# Fitting an antibody to a Sphingobacterium DUF7674 protein

The binder, an antibody Fv, covers several helices and a loop of a DUF7674 domain-containing protein from Sphingobacterium, a surface mixing hydrophobic and charged side chains. All structures and outcomes here are computed predictions, not assay measurements.

Target: MKPLEEIDVFIFDTLTGILFDKVPEYKKIVEMGEDSFFSDRSTYLFMNEFATYLGGQIVADRTSPFVESSFDYINYIGQSHNCEIINIVHVGILEILYTEEGVDREWVKMNLSEKLQPYFKAWSNYYR

Starting design: VH: QVQLQQSGPDVVRPGVSVKISCKGSGYDVNRLVIHWVKQSHAKSLEWIGVIKIKNGKTKYNQKFKGKAAITVDKSSSTAYLELARLTSEDSAIYYCASDHDYDTLDYWGQGTSVTVSS VL: DIVLTQSPATLSVTPGDSVSLSCRASQTIRRVLHWYQQKSHESPRLLIKYAFILESGIPSRFSGSGSGTDFTLSINSVETEDFGMYFCQQYYKGPLTFGAGTKLELK

Predicted structure:
């Protein structure tokens, strides 16, 4: 697997591979067989679905291993210097967590890395 | 950098088939997903479908089922669009475009003009 | 299928003018809306992805905004090289669909 900082193409395969490696429970949830076709689902839409599911899990039990591993994943990919990966985190994941009903925004912010906290807080310019 | 080179223009009679090629070259082309897009006389763009070069799996716009067939030759990194039983409504420019992230069409071929003439 | 409605159909402008092009989706597509430029006799070129993210190598006079159903492409101080067709395209839900385009032309 290429270093995260050096990936400039095939970002979807890399980010989903890291997700399934760090959060194997989510792989079981989205397992649709080897014939799932990615053209009906954008990278951002895939991440929107992940973040929506995570939002529900935060509401249900924010101390669960799934929630912990999911934030480990988000913070890991958020270390990237690749602006495309940061855009995917910002728009694909953080916007959803900011707007998901029942999700405590301050709790989410406190579990994000220092680098990602400003990207999360920036959604306050668009949502109450 | 990925490059997509399409086959040259075709002028054909109604009722025949045509097969258009799209050869990929550049970094890691066998991981590409190739889309086909029709641009009609009115300049409108219509998505025909997509193929993954690695395994040949396809997805089609329902509008083009029965008209279009998308295939790939992995050894040459070439995708093909075959159009069946051509009519004047099939006269268009056909583009292939790559999709690295399954969310954008970031590199486009030069287009292949198909003209159906009686 | 998700319908994208672009307006106006044609914009006639003088270089140096600032313009805005509209794209409306028939249902929410969140931010999964892309803009392409097509100059005469050329292939489409990706300009803006995910409503507001500028593709590498695209001049900063181009910007995008919007989410949900209403999207705008803005060009600050149009240059002669900007004339051509502009298409919006959604990748939120298959089949992928395009708007009919806005033609930007010299007044």
């Amino acid at each position: 697997m290429k270093p995260l900082e050096e990936i400039d193409v095939f970002i979807f395969d890399t980010l989903t591979g890291i997700l399934f490696d760090k959060v194997p429970e989510y792989k079981k949830i989205v397992e649709m067989g080897e014939d799932s076709f990615f053209s009906d689902r954008s990278t951002y839409l895939f991440m929107n679905e992940f973040a929506t599911y995570l939002g529900g899990q935060i509401v249900a039990d924010r101390t669960s291993p799934f929630v912990e591993s999911s934030f480990d994943y988000i913070n890991y990919i958020g270390q990237s210097h690749n602006c495309e990966i940061i855009n995917i985190v910002h728009v694909g994941i953080l916007e959803i967590l900011y707007t998901e009903e029942g999700v405590d925004r301050e709790w989410v912010k406190m579990n994000l890395s220092e680098k990602l906290q400003p990207y999360f807080k920036a959604w306050s310019n668009y949502y109450r | 950098q990925v490059q997509l080179q399409q086959s040259g223009p075709d002028v054909v009679r109604p009722g025949v088939s045509v097969k258009i090629s799209c050869k990929g070259s550049g970094y890691d082309v066998n991981r590409l997903v190739i889309h086909w897009v029709k641009q009609s006389h009115a300049k409108s763009l219509e998505w025909i479908g997509v193929i993954k070069i690695k395994n040949g799996k396809t997805k089609y716009n329902q509008k083009f089922k029965g008209k279009a067939a998308i295939t790939v030759d992995k050894s040459s990194s070439t995708a093909y669009l075959e159009l069946a039983r051509l009519t004047s409504e099939d006269s268009a420019i056909y583009y292939c475009a790559s999709d690295h992230d399954y969310d954008t069409l970031d590199y486009w071929g030069q287009g292949t003009s198909v003209t159906v003439s009686s | 299928d998700i319908v994208l409605t672009q307006s106006p159909a044609t914009l006639s402008v003088t270089p140096g003018d600032s313009v805005s092009l509209s794209c409306r989706a028939s249902q929410t597509i969140r931010r999964v809306l892309h803009w392409y430029q097509q100059k005469s006799h050329e292939s489409p070129r990706l300009l803006i992805k995910y409503a507001f993210i500028l593709e590498s190598g695209i001049p900063s006079r181009f910007s995008g905004s919007g989410s949900g159903t209403d999207f705008t492409l803005s060009i600050n101080s149009v240059e002669t090289e900007d004339f051509g067709m502009y298409f919006c395209q959604q990748y939120y839900k298959g089949p992928l669909t395009f708007g009919a385009g806005t033609k930007l032309e010299l007044k």

HC and LC mark the binder's heavy and light chains, numbered sequentially along each; unprefixed residues belong to the target.

## LC Y92F

Q: LC Tyr92 rests against Leu45. What does LC Y92F do to the starting design?

A: It is predicted to destabilize the complex. Phenylalanine only grazes Leu45, so the hydroxyl may help position the ring.

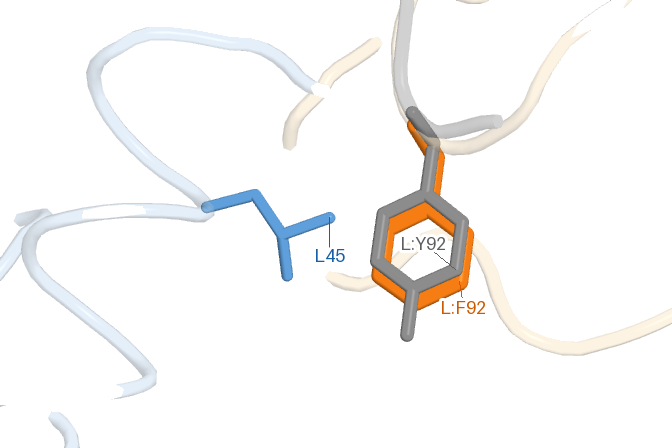
LC Y92F near Leu45, with the old side chain gray, the new one orange and target residues blue. Here and below, any dashes link polar atoms that lie close in one sampled model; some don't hold up in repeat predictions, and the text doesn't count them.

## HC D28G + HC H100Y + LC V32F

Q: HC Asp28 contacts Phe10, HC His100 contacts Val9 and Phe10, and LC Val32 brushes Ser42. How do these substitutions fare?

A: They come out far ahead, giving a new running best. The binder shifts, with HC Gly28 skimming Val9 and HC Tyr100 lying against it. LC Phe32 reaches Tyr44, Leu45 and Asn48, plausibly covering surface that valine cannot, though no substitution is tested alone.

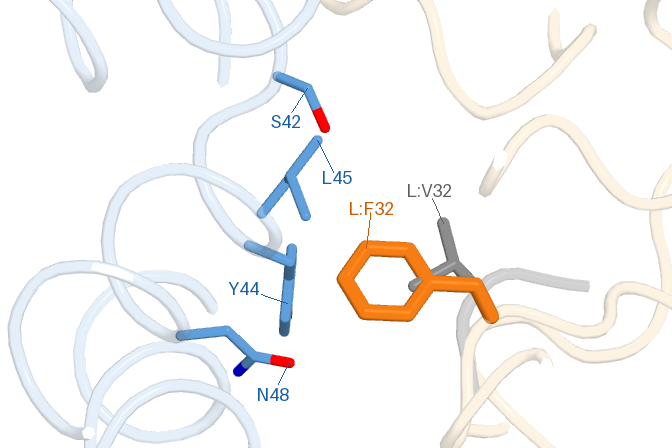
LC V32F with Ser42, Tyr44, Leu45 and Asn48.

## HC D99N

Q: HC Asp99 has no lasting target contact. Does removing its charge matter?

A: The variant scores level with the running best and is not kept. Asparagine also makes no lasting contact, suggesting this charge matters little.

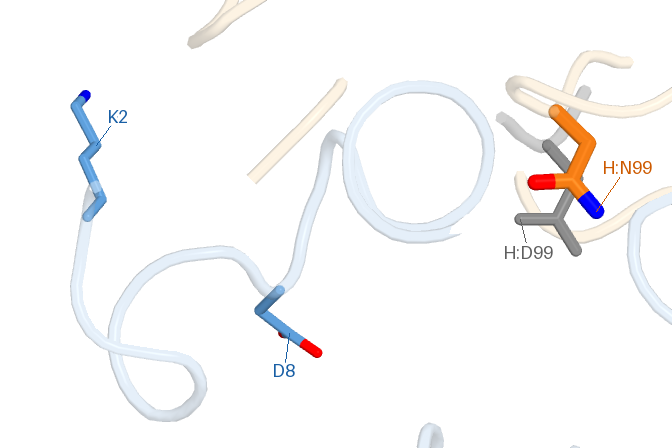
HC D99N with Lys2 and Asp8.

## HC D106E

Q: HC Asp106 likewise lacks a steady partner. What does a longer acid do?

A: The prediction is essentially unchanged, and aspartate stays. Glutamate finds no partner either, which probably explains the tie.

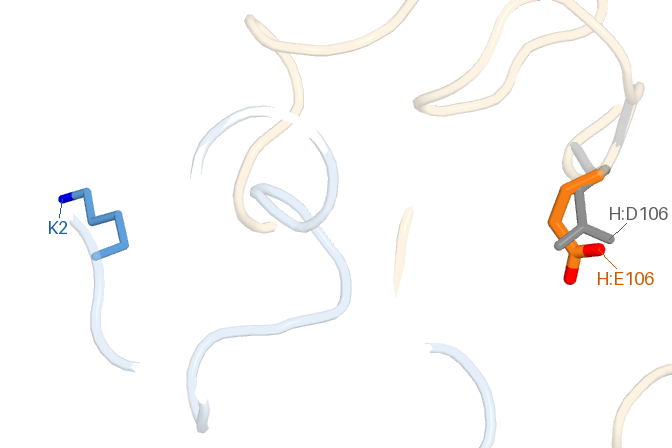
HC D106E with Lys2.

## HC D103P

Q: HC Asp103 sits against Ser42 and hydrogen-bonds to it. What happens with proline?

A: It scores far below the running best, and no reliable binding arrangement emerges. Proline cannot make that side-chain bond and may distort the CDR-H3 loop.

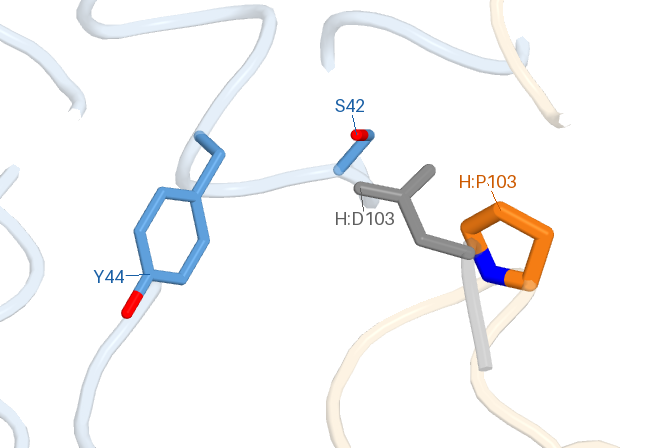
HC D103P laid onto the earlier design's pose, with Ser42 and Tyr44.

## HC Y27N + HC Y102L + HC D103E + LC Y91Q

Q: HC Tyr27 touches Val9, HC Tyr102 touches Arg41, HC Asp103 bonds to Ser42, and LC Tyr91 has no steady contact. What follows when all change?

A: This trial comes out behind. The binder moves: HC Leu102 meets Ile88, and HC Glu103 bonds to the Ser42 and Thr43 backbone. HC Asn27 and LC Gln91 merely graze Val9 and Leu45, respectively. HC Asp101 loses its Thr43 backbone bond, so the new contacts may come at the expense of better ones.

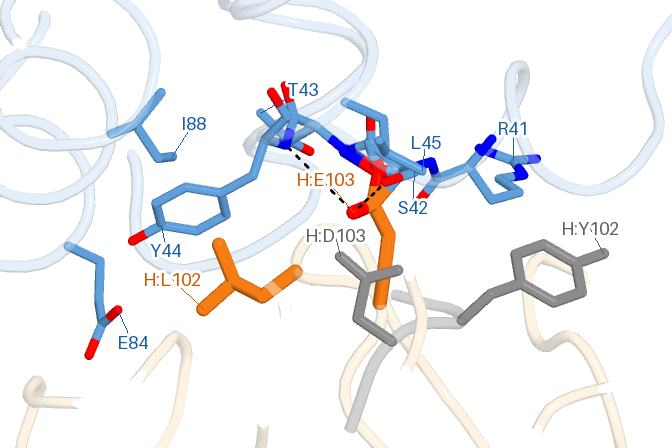
HC D103E + HC Y102L with Arg41, Ser42, Thr43 and Ile88.

## LC K49R

Q: Framework residue LC Lys49 forms a salt bridge with Glu84, near Lys2. Is arginine interchangeable with it?

A: The substitution is predicted to destabilize the complex greatly. The bridge survives, but the binder shifts, separating LC Phe52 from Trp123 and HC Arg31 from Val9. Arginine's bulkier tip may fit poorly here.

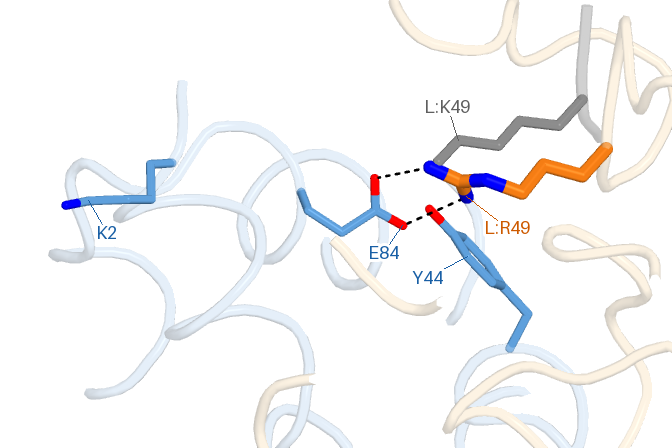
LC K49R with Lys2, Tyr44 and Glu84.

## HC Y27F + HC D99N + HC Y102D + HC D103S

Q: HC Tyr27 meets Val9, HC Asp99 has no partner, HC Tyr102 meets Arg41, and HC Asp103 bonds to Ser42. How does this combination compare?

A: It scores below the running best. In a shifted pose, HC Phe27 covers Val9 and Phe10, while HC Asn99 remains unengaged. HC Asp102 and HC Ser103 only skim the target, and HC Asp101 loses its Thr43 backbone bond, suggesting a looser CDR-H3 grip.

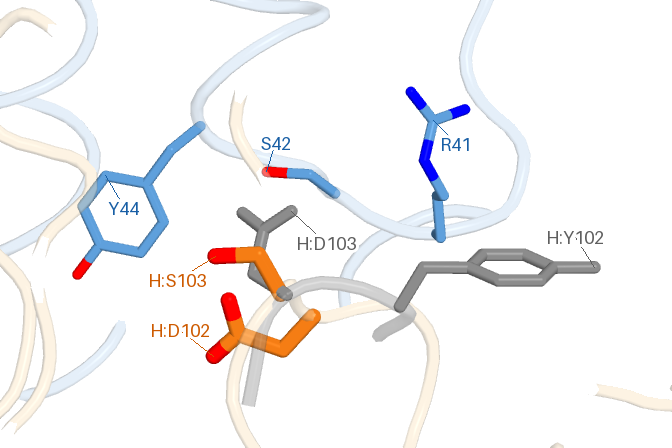
HC Y102D + HC D103S with Arg41, Ser42 and Tyr44, the old binder laid onto the new pose.

## HC Y27L + HC Y102T + LC R31I

Q: HC Tyr27 lies on Val9 and HC Tyr102 on Arg41, while LC Arg31 touches Trp123 and pairs with Glu95. What do smaller side chains do?

A: They come out far behind. HC Leu27 keeps Val9, but HC Thr102 scarcely reaches Arg41 and Ser42. LC Ile31 contacts Val91 instead of Glu95 and Trp123, and the missing salt bridge likely contributes.

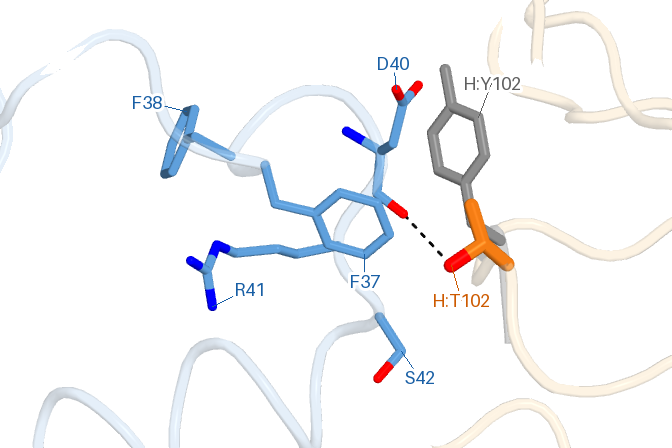
HC Y102T with Asp40, Arg41 and Ser42.

## HC V33F + LC F52I + LC Y91G + LC K93R

Q: Of these positions, only LC Phe52 steadily touches the target, at Val91 and Trp123. What is the combined effect?

A: The set is predicted to stabilize the complex and becomes the running best. HC Phe33 reaches Asp40, LC Ile52 keeps Val91, and LC Gly91 and LC Arg93 have no steady partners. The added ring may help, but its share cannot be separated.

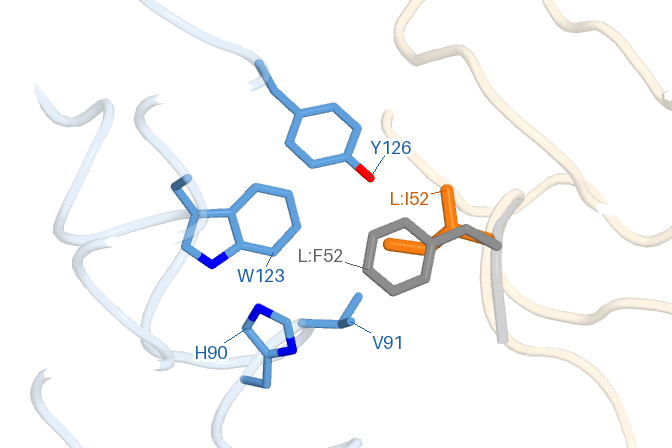
LC F52I with His90, Val91, Trp123 and Tyr126.

## HC R31D + HC Y100F + HC Y102E + LC F32Y

Q: HC Arg31 pairs with Asp13 and touches Val9 and Phe10. HC Tyr100 meets Val9, HC Tyr102 now meets Asp40, and LC Phe32 covers Tyr44, Leu45 and Asn48. Where does replacing them lead?

A: The variant falls behind in the prediction. HC Phe100 keeps Val9, and LC Tyr32 gains hydrogen bonds to Leu45 and Asn48 but loses Tyr44. HC Asp31 sits near Asp13 and HC Glu102 near Asp40, so repulsion may outweigh the new bonds.

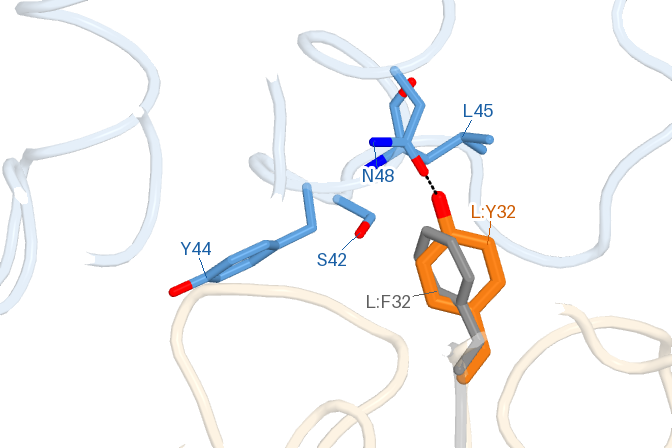
LC F32Y with Ser42, Tyr44, Leu45 and Asn48.

## HC R31L + HC Y102H + LC R30K

Q: HC Arg31 bridges to Asp13, HC Tyr102 rests on Asp40, and LC Arg30 brushes Asn48. How do their replacements score?

A: They score below the running best. HC His102 bonds to the Phe38 and Arg41 backbone, and LC Lys30 still brushes Asn48. HC Leu31 holds Val9 but loses Phe10 and the salt bridge, a plausible cost.

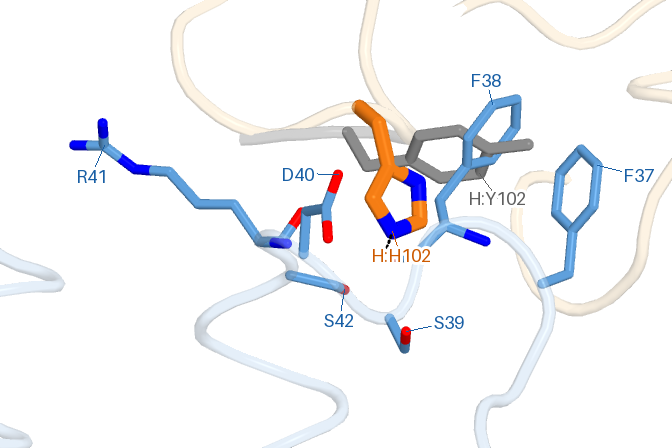
HC Y102H with the target stretch from Phe37 to Ser42.

## HC Y27F + HC F33Y + LC Y50D

Q: HC Tyr27 covers Glu6, Val9 and Phe10, HC Phe33 meets Asp40, and LC Tyr50 meets Tyr44. What comes of changing these rings?

A: The trial lands far behind, with no dependable pose to interpret. Trading LC Tyr50's ring for a charge is the most drastic change, but its responsibility is only a guess.

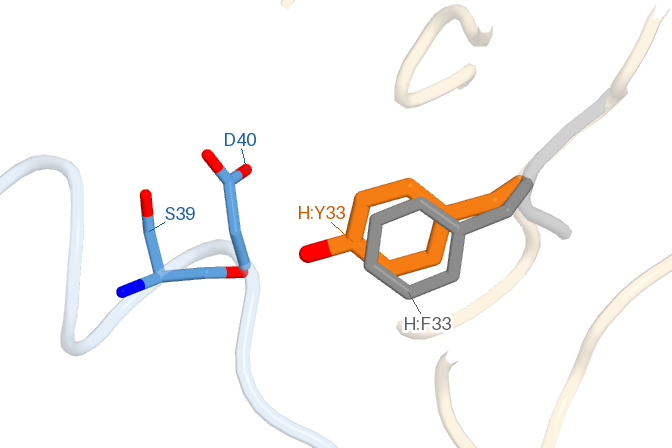
HC F33Y laid onto the earlier design's pose, with Ser39 and Asp40.

## HC Y27K + HC G28M + HC K57S + LC Y50T

Q: HC Tyr27 spans Glu6, Val9 and Phe10, HC Gly28 skims Val9, HC Lys57 has no steady contact, and LC Tyr50 lies on Tyr44. How does this set do?

A: Strong destabilization is predicted. HC Lys27 gains a salt bridge to Asp8, HC Met28 reaches Phe10, HC Ser57 stays unengaged, and LC Thr50 still touches Tyr44. These contacts do not explain the drop, though the lost aromatic rings may matter.

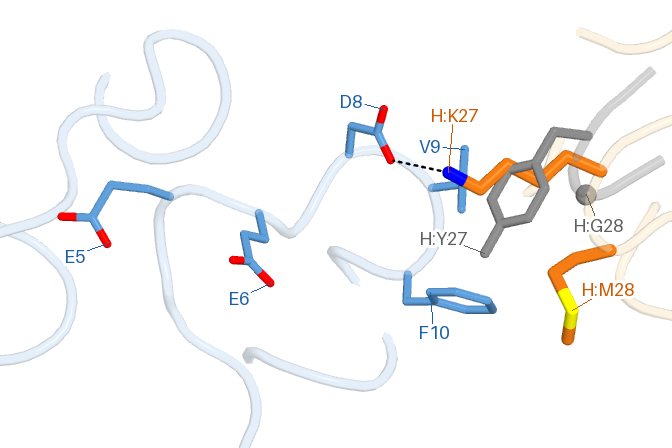
HC Y27K + HC G28M with Glu6, Asp8, Val9 and Phe10.

## HC R31Y + HC Y102N + LC R31Y + LC F32S

Q: HC Arg31 pairs with Asp13 and LC Arg31 with Glu95. HC Tyr102 touches Asp40, and LC Phe32 covers Tyr44, Leu45 and Asn48. What do neutral polar replacements bring?

A: The design scores far below the running best. HC Tyr31 keeps Val9 and Phe10, LC Tyr31 hydrogen-bonds to Glu95 and Tyr127, and HC Asn102 bonds to the Asp40 backbone. Both salt bridges vanish and LC Ser32 hardly reaches Leu45, losses the new bonds apparently cannot offset.

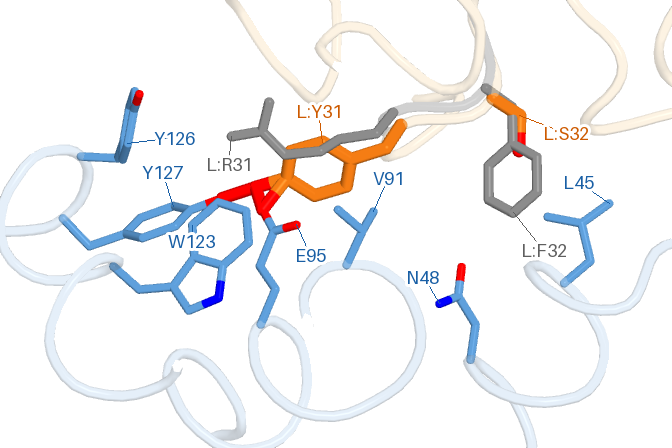
LC R31Y + LC F32S with Leu45, Asn48, Glu95 and Tyr127.

## HC K54E

Q: HC Lys54 has no steady target contact. What does reversing its charge do?

A: It comes out ahead and is kept. Glutamate forms a salt bridge with Arg41, and HC Arg31 gains a backbone hydrogen bond to that residue. The acid probably offsets the positive charges of HC Arg31 and HC Lys52, both now close to Arg41.

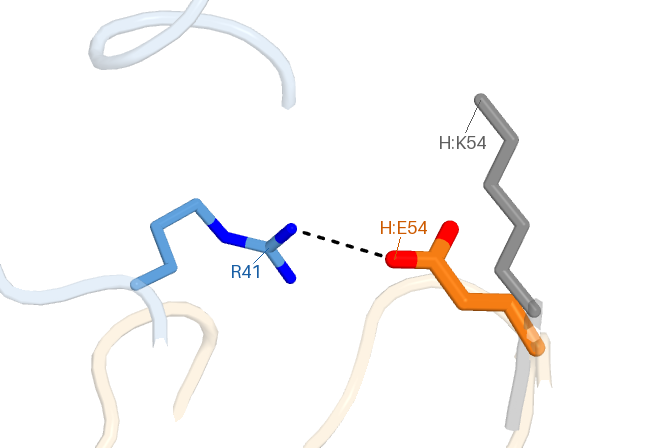
HC K54E with Arg41.

## What this target wants from a binder

The overall best design scores far above the start and has a confidently predicted interface. It carries HC D28G + HC V33F + HC K54E + HC H100Y and LC V32F + LC F52I + LC Y91G + LC K93R.

Final design: VH: QVQLQQSGPDVVRPGVSVKISCKGSGYGVNRLFIHWVKQSHAKSLEWIGVIKIENGKTKYNQKFKGKAAITVDKSSSTAYLELARLTSEDSAIYYCASDYDYDTLDYWGQGTSVTVSS VL: DIVLTQSPATLSVTPGDSVSLSCRASQTIRRFLHWYQQKSHESPRLLIKYAIILESGIPSRFSGSGSGTDFTLSINSVETEDFGMYFCQQGYRGPLTFGAGTKLELK

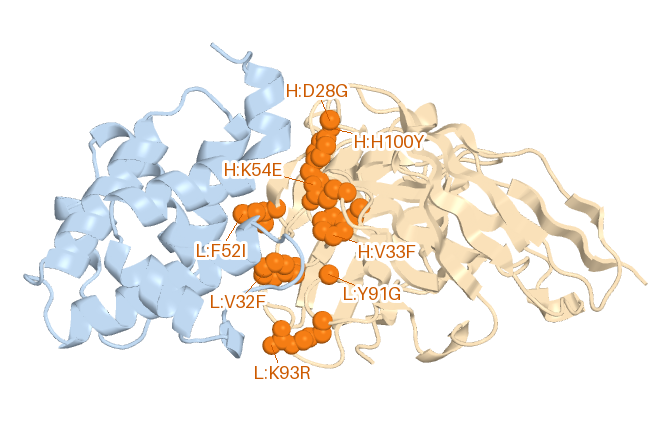
The final complex, with the target pale blue, the binder pale orange and side chains that differ from the start as orange spheres.

The predictions favor complementary charges: HC Arg31 facing Asp13, LC Arg31 facing Glu95, HC Glu54 facing Arg41, and LC Lys49, rather than arginine, facing Glu84. They also favor HC Asp101 and HC Asp103 hydrogen-bonding to Thr43 and Ser42, respectively.

Aromatic side chains carry much of the modelled packing: HC Tyr27 and HC Tyr100 on Val9, HC Phe33 and HC Tyr102 on Asp40, and LC Phe32, LC Tyr50 and LC Tyr92 around Tyr44 and Leu45. LC Ile52 and LC Ile53 cover Val91. Most of these preferences rest on combined substitutions, so individual contributions remain uncertain.

The predictions argue against proline at HC position 103, removing LC Tyr92's hydroxyl, shrinking the contacting rings, placing acids beside Asp13, and trading the arginine salt bridges for neutral contacts.